An aspartate on a loop of the target sits cradled by the backbone of an antibody's CDR-H3. The target is the Nudix hydrolase domain of Escherichia coli NudC, which removes NAD caps from RNA, and the binder is an antibody Fv. All structures and outcomes here are computed predictions, untested by experiment.

Target: PQIAPCIIVAIRRDDSILLAQHTRHRNGVHTVLAGFVEVGETLEQAVAREVMEESGIKVKNLRYVTSQPWPFPQSLMTAFMAEYDSGDIVIDPKELLEANWYRYDDLPLLPPPGTVARRLIEDT

Starting design: VH: QVQLVQSGAEVKKPGASVKVSCKAFGYTFTSHNIHWVRQAPGQGLEWVGWIEPDSGITKYAQKFQGRVTMTRDTSISTAYMELSRLRSDDTAVYYCARSNTDTGSGSLGVWGQGTMVTVSS VL: DIQMTQSPSSVSASVGDRVTIACRASQDIYSKLNWYQQRPGKAPQLLIYAASNLESGVPSRFSGSGSGTDFTLTINSLQPEDFATYYCQQGYRRPLTFGGGTKLEIK

Predicted structure:
Amino acid sequence: PQIAPCIIVAIRRDDSILLAQHTRHRNGVHTVLAGFVEVGETLEQAVAREVMEESGIKVKNLRYVTSQPWPFPQSLMTAFMAEYDSGDIVIDPKELLEANWYRYDDLPLLPPPGTVARRLIEDT
Amino acid sequence: QVQLVQSGAEVKKPGASVKVSCKAFGYTFTSHNIHWVRQAPGQGLEWVGWIEPDSGITKYAQKFQGRVTMTRDTSISTAYMELSRLRSDDTAVYYCARSNTDTGSGSLGVWGQGTMVTVSS
Amino acid sequence: DIQMTQSPSSVSASVGDRVTIACRASQDIYSKLNWYQQRPGKAPQLLIYAASNLESGVPSRFSGSGSGTDFTLTINSLQPEDFATYYCQQGYRRPLTFGGGTKLEIK
């Protein structure tokens, strides 16, 4: 069977986290960035590429957190924490409706408890 | 001390290609994105695209997709923009500009002097 | 794409006057609005970033305000060197887009 590797990454800056509303989340849910690994990439390279392509920023100090198999599609989600390095957020409208730095004391609507995304957000 | 110096003016025929260079001075070339912005005579500013110099990742405005290629040579701190299948409405001054990394607003803080590209039959 | 509408397209004013230039975004861009000055024959130069912050070296007679969709550049006590065209630019989402420009003519 084919398993599609993907990454999911929470990016911290000071007392804030980068959260984005994906085009498919019209209900206002904000989550961390994610994407599939492309041919020839390591997981870390996929993190850096997806973050740059979707948001325009660079990250540093990537730390593997956990992985989770996911049945839709048949994928392996690999979860990372990263720190902001540089750049201004300039979003890719094909992927995101909105993205910003959100303070941990003023977060928007989040994914359900128990999701990897929610765990990454709360694991700070 | 931070500056971007572009190659000289070009005159081209329709259907040709042009490659403009942008050499960076006074900072670590790979630490900032390089944007390309053009300005037709008497007109406003139009974003063409950008390149991240460390990785080489590029994004282009849709109207230029398929005709523009942005590259860089990090060993000489130089970014390039190549525009192919030129038409008369590509006549413009082409600027390179360096993104800021700490303004939060996607601002372009350092600009090259501009390169005039004239496309005429 | 986010449309940026500037008004007026041109203004004529005297040295010492106060001038206000408006910029409106077609959708919420928060405070991700930048202002540039372009003197004839020269490249644009950043004046104000993130709606209201002066770029280093910019005289205090320039100020910016606004958030969301409506933004204003104000020049207090115009000087002869302020003769230029002014552009707003959103940096919120790609493609980056600029207003149509406001040409300031000094009499």

Numbering is sequential along each chain, rather than by an antibody scheme. H: and L: mark the binder's heavy and light chains; target residues have no prefix. The cradled aspartate is Asp88, and the starting design is our first running best.

## Proline at H:101

Q: Quick check on proline in place of H:Thr101, in CDR-H3: gain, loss, or wash?

A: A predicted wash. Threonine rests against Ser86 and Gly87, whereas proline only grazes Asp88. Elsewhere, H:Trp50 shifts from Met52 to Val90, and L:Arg93 loses some contacts. Threonine stays.

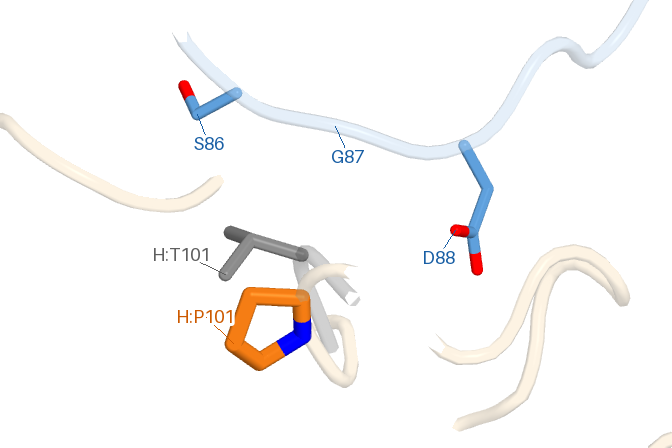
Proline (new, orange) in place of H:Thr101 (old, gray), with the target's Ser86, Gly87 and Asp88 in blue. Dashes in these pictures mark polar contacts in a single prediction; the text goes by what most predictions agree on, which may be fewer bonds.

## Valine at H:101

Q: How does valine in place of H:Thr101 affect the thermodynamic favourability of binding?

A: It probably goes down, by prediction. Valine has threonine's shape without the hydroxyl. It touches Gly87 but leaves Ser86, and the backbone of H:Thr103 loses its hydrogen bond to Asp88. A disturbed loop may be the cost, and the swap is dropped.

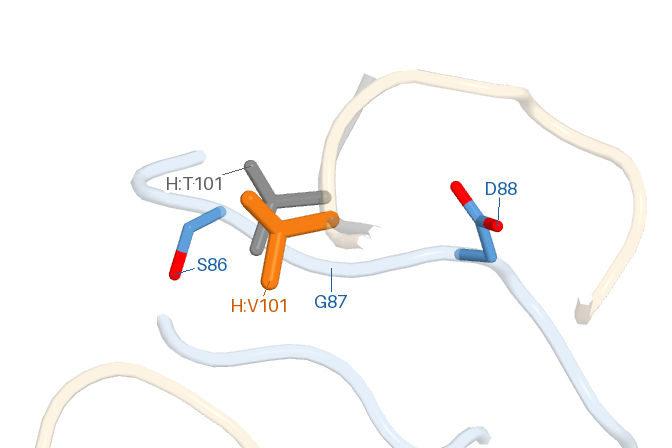
Valine in place of H:Thr101, beside Ser86, Gly87 and Asp88.

## Asparagine at H:101

Q: How would you describe the impact on binding of asparagine in place of H:Thr101?

A: Negative, most likely, as modelled. The amide hydrogen-bonds to Gly87's backbone, but H:Ser105 loses its bond to Asp88 and H:Glu52 its salt bridge to Lys58. Those losses may outweigh the local gain. We keep threonine.

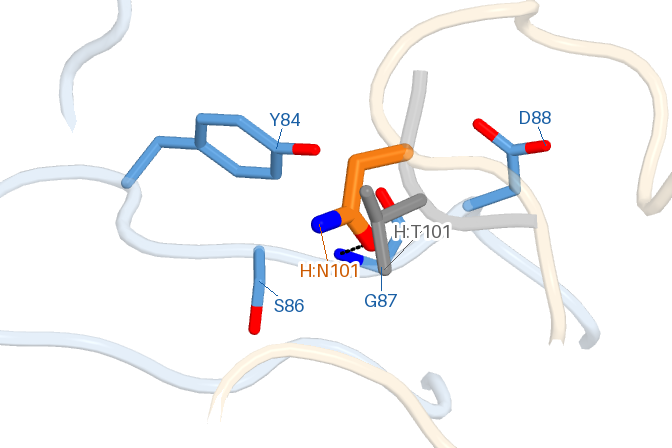
Asparagine in place of H:Thr101, with Tyr84, Ser86, Gly87 and Asp88.

## Glycine at H:101

Q: Would glycine in place of H:Thr101 hurt the binder's grip?

A: No, binding is expected to hold steady. Glycine's backbone hydrogen-bonds to Tyr84 and to the backbone of Gly87, which may make up for the missing side chain. The running best is unchanged.

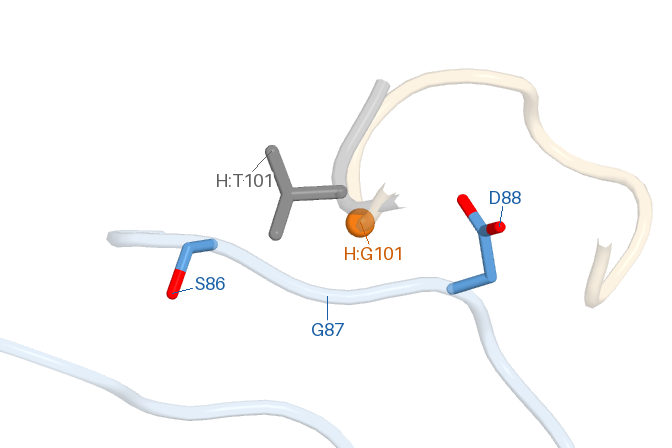
Glycine in place of H:Thr101, near Ser86, Gly87 and Asp88.

## Aspartate at H:52

Q: True or false: the variant with aspartate in place of H:Glu52, in CDR-H2, binds less tightly than the running best.

A: False; it is predicted to bind more tightly. The shorter acid keeps the Met52 contact and the Lys58 salt bridge, though it no longer lies against that lysine, and H:Thr30 loses its bond there. These contacts do not explain the gain. The swap is carried forward.

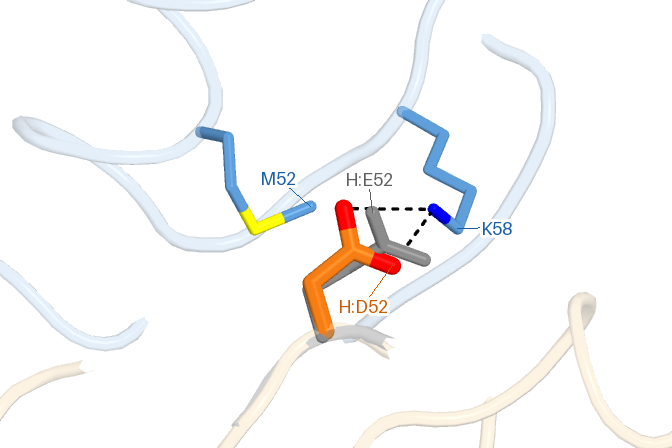
Aspartate in place of H:Glu52, with Met52 and Lys58.

## Threonine at L:94

Q: Threonine in place of L:Arg94, in CDR-L3: gain, loss, or wash?

A: A predicted gain. Arginine reaches Glu53's backbone and leans on Asp92. Threonine gives up both but preserves the backbone-to-backbone hydrogen bond with Ile91. A long, flexible side chain costs entropy to hold still, so arginine's contacts may not pay their way. This variant becomes the running best.

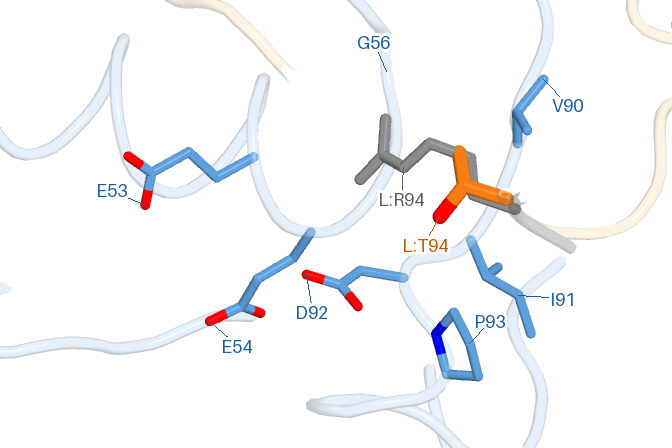
Threonine in place of L:Arg94, with target residues including Glu53, Ile91 and Asp92.

## Alanine at L:93

Q: What happens to the favourability of binding with alanine in place of L:Arg93, also in CDR-L3?

A: It goes up by a large margin in the prediction. Alanine touches Ile91 and Pro93 just as arginine does, while H:Lys59 regains contact with Glu53 and the backbone of H:Thr101 bonds to Tyr84. A methyl group seems to be enough for this nonpolar patch, and shedding bulk and charge may let the interface settle. Alanine joins the running best.

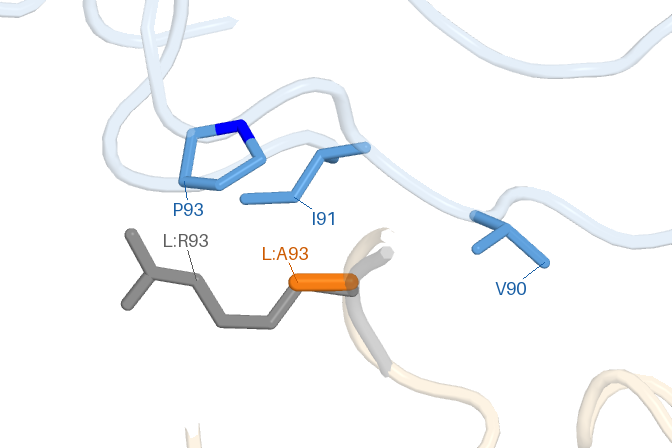
Alanine in place of L:Arg93, beside Val90, Ile91 and Pro93.

## Glutamine at H:101, lysine at H:102

Q: What is the impact of glutamine in place of H:Thr101 together with lysine in place of H:Asp102?

A: Negative, as computed. Glutamine retains Ser86 but lets go of Tyr84 and Gly87. Lysine's backbone bonds to Asp88, which the aspartate only brushes, while H:Asp52 loses its salt bridge to Lys58. A positive charge near Asp88 looks attractive, yet no salt bridge forms there. We cannot divide the blame, and neither swap is kept.

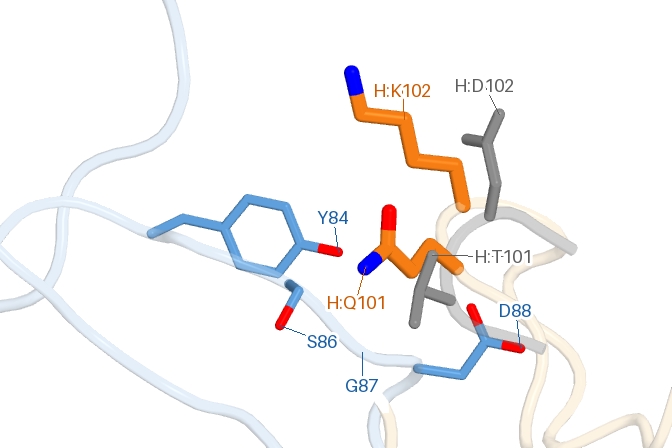
Glutamine and lysine in place of H:Thr101 and H:Asp102, with Tyr84, Ser86, Gly87 and Asp88.

## Tyrosine at H:54

Q: Would tyrosine in place of H:Asp54, in CDR-H2, loosen the binder's hold?

A: No, modelled binding stays about level. Aspartate's salt bridge to Lys58 gives way to a glancing touch. H:Asp52 still pairs with that lysine and H:Asn33 gains a hydrogen bond to it, which may cover the loss. The running best keeps aspartate.

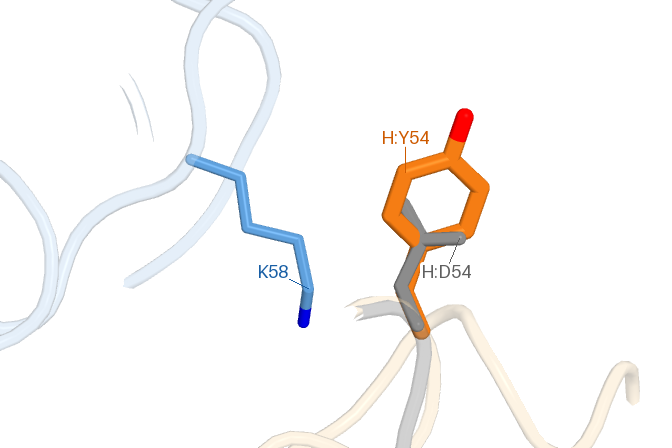
Tyrosine in place of H:Asp54, next to Lys58.

## Phenylalanine at H:59, glutamine at H:101

Q: True or false: with phenylalanine in place of H:Lys59, in CDR-H2, and glutamine in place of H:Thr101, the variant binds less tightly than the running best.

A: True, predicted binding is weaker. Lysine forms a salt bridge with Asp92 and a hydrogen bond to Glu53's backbone; phenylalanine can do neither and merely lies against Asp92. Glutamine keeps Tyr84 and Ser86 and pairs backbones with Gly87. Losing the lysine is a plausible cause, but glutamine is never tried alone. Both swaps are dropped.

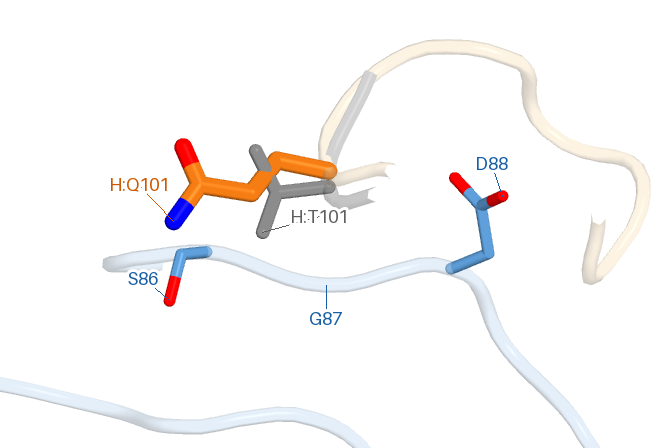
Glutamine in place of H:Thr101, near Ser86, Gly87 and Asp88.

## Glutamate at H:52 and L:30

Q: Glutamate in place of H:Asp52, plus glutamate in place of L:Tyr30 in CDR-L1: gain, loss, or wash?

A: A slight predicted gain. H:Glu52 again lies along Lys58, salt bridge intact, and H:Thr30 recovers its bond there. H:Thr101 trades its earlier contacts for side-chain hydrogen bonds to Tyr84 and Gly87. Where tyrosine skims Glu98, however, L:Glu30 brings a like charge close, which is normally repulsive. Neither swap can claim the credit alone, and both go forward.

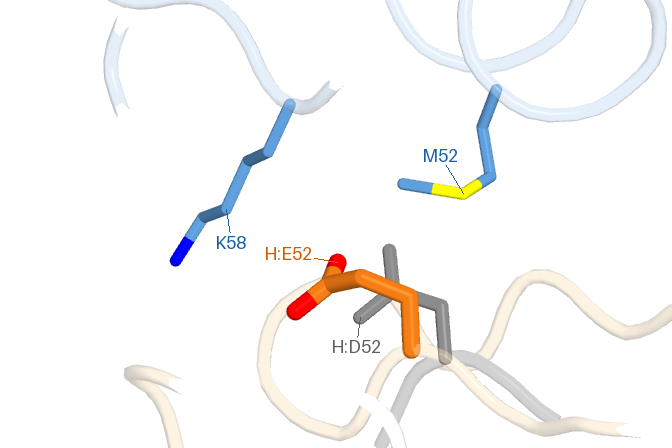
Glutamate in place of H:Asp52, with Met52 and Lys58.

## Tryptophan at L:92

Q: How is the favourability of binding affected by tryptophan in place of L:Tyr92, in CDR-L3?

A: It is essentially unaffected, as modelled. Both aromatic residues rest on Ile91 and pair with its backbone. Tryptophan exchanges tyrosine's hydrogen bond to the Leu97 backbone for contact with Glu98, apparently a fair trade. Tyrosine stays.

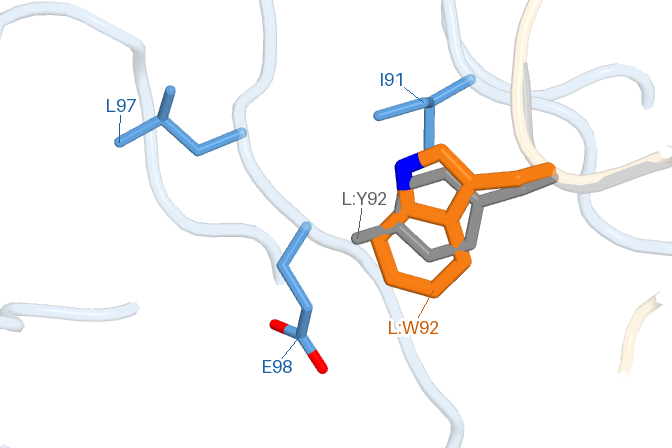
Tryptophan in place of L:Tyr92, among Ile91, Leu97 and Glu98.

## Arginine at H:103

Q: How would you describe the impact of arginine in place of H:Thr103, in CDR-H3?

A: Negligible, by prediction. Threonine's hydroxyl bond to Asp88 disappears and arginine makes no salt bridge in return, but the backbone bond survives. That suggests the main chain matters more here than the side chain. The swap is not kept.

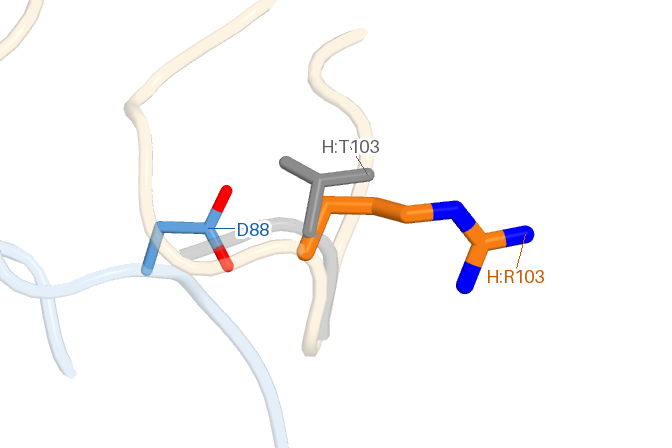
Arginine in place of H:Thr103, beside Asp88.

## Valine at H:102

Q: Would valine in place of H:Asp102, in CDR-H3, hurt the binder's grip?

A: Yes, it is expected to weaken binding. In the running best, aspartate sits against Tyr84 and hydrogen-bonds to it, while its backbone bonds to Asp88. Valine scarcely reaches either, and H:Thr101 loses its side-chain hydrogen bonds too. A nonpolar branch seems to disrupt this polar network, so aspartate stays.

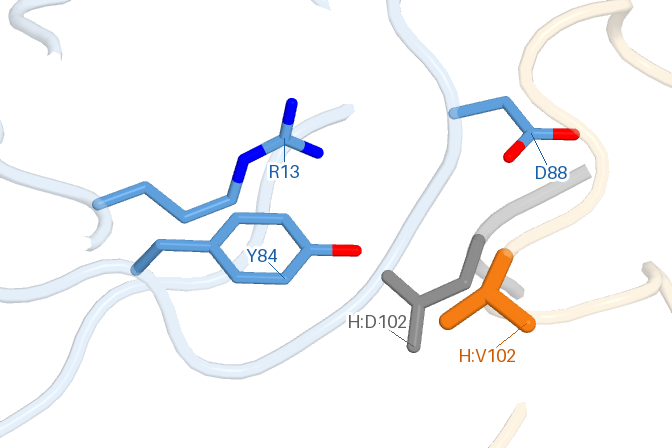
Valine in place of H:Asp102, with Arg13, Tyr84 and Asp88.

## What the target wants

The overall best differs from the start by L:Glu30, L:Ala93 and L:Thr94, with H:52 back at glutamate. It is predicted to bind far better than the start, and its interface is modelled with confidence.

Final design: VH: QVQLVQSGAEVKKPGASVKVSCKAFGYTFTSHNIHWVRQAPGQGLEWVGWIEPDSGITKYAQKFQGRVTMTRDTSISTAYMELSRLRSDDTAVYYCARSNTDTGSGSLGVWGQGTMVTVSS VL: DIQMTQSPSSVSASVGDRVTIACRASQDIESKLNWYQQRPGKAPQLLIYAASNLESGVPSRFSGSGSGTDFTLTINSLQPEDFATYYCQQGYATPLTFGGGTKLEIK

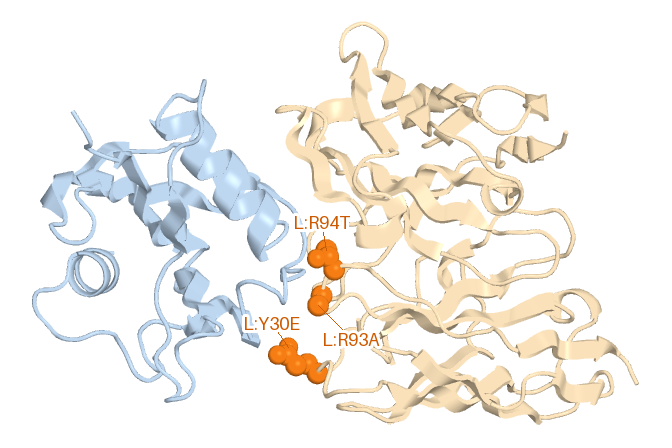
The final complex, with the target pale blue, the binder pale orange and side chains that differ from the start as orange spheres.

In CDR-L3, the predictions favour compact side chains over arginine: above all alanine at L:93, against Ile91 and Pro93, and also threonine at L:94, whose backbone pairs with Ile91. Either tyrosine or tryptophan serves at L:92.

In CDR-H2, the favoured design covers Met52 with H:Trp50 and H:Ile57, and offers Lys58 an acid at H:52. The acid at H:54 appears replaceable. Lysine at H:59, facing Asp92, seems worth keeping, though that evidence comes from a paired swap, as does the case for L:Glu30.

In CDR-H3, the predictions favour preserving the backbone cradle around Asp88, from H:102 to H:106, with aspartate at H:102 to bond with Tyr84. H:103 tolerates arginine, and threonine, glycine and proline fare alike at H:101. They argue against valine at H:102, against combining glutamine at H:101 with lysine at H:102 or phenylalanine at H:59, and probably against valine or asparagine at H:101.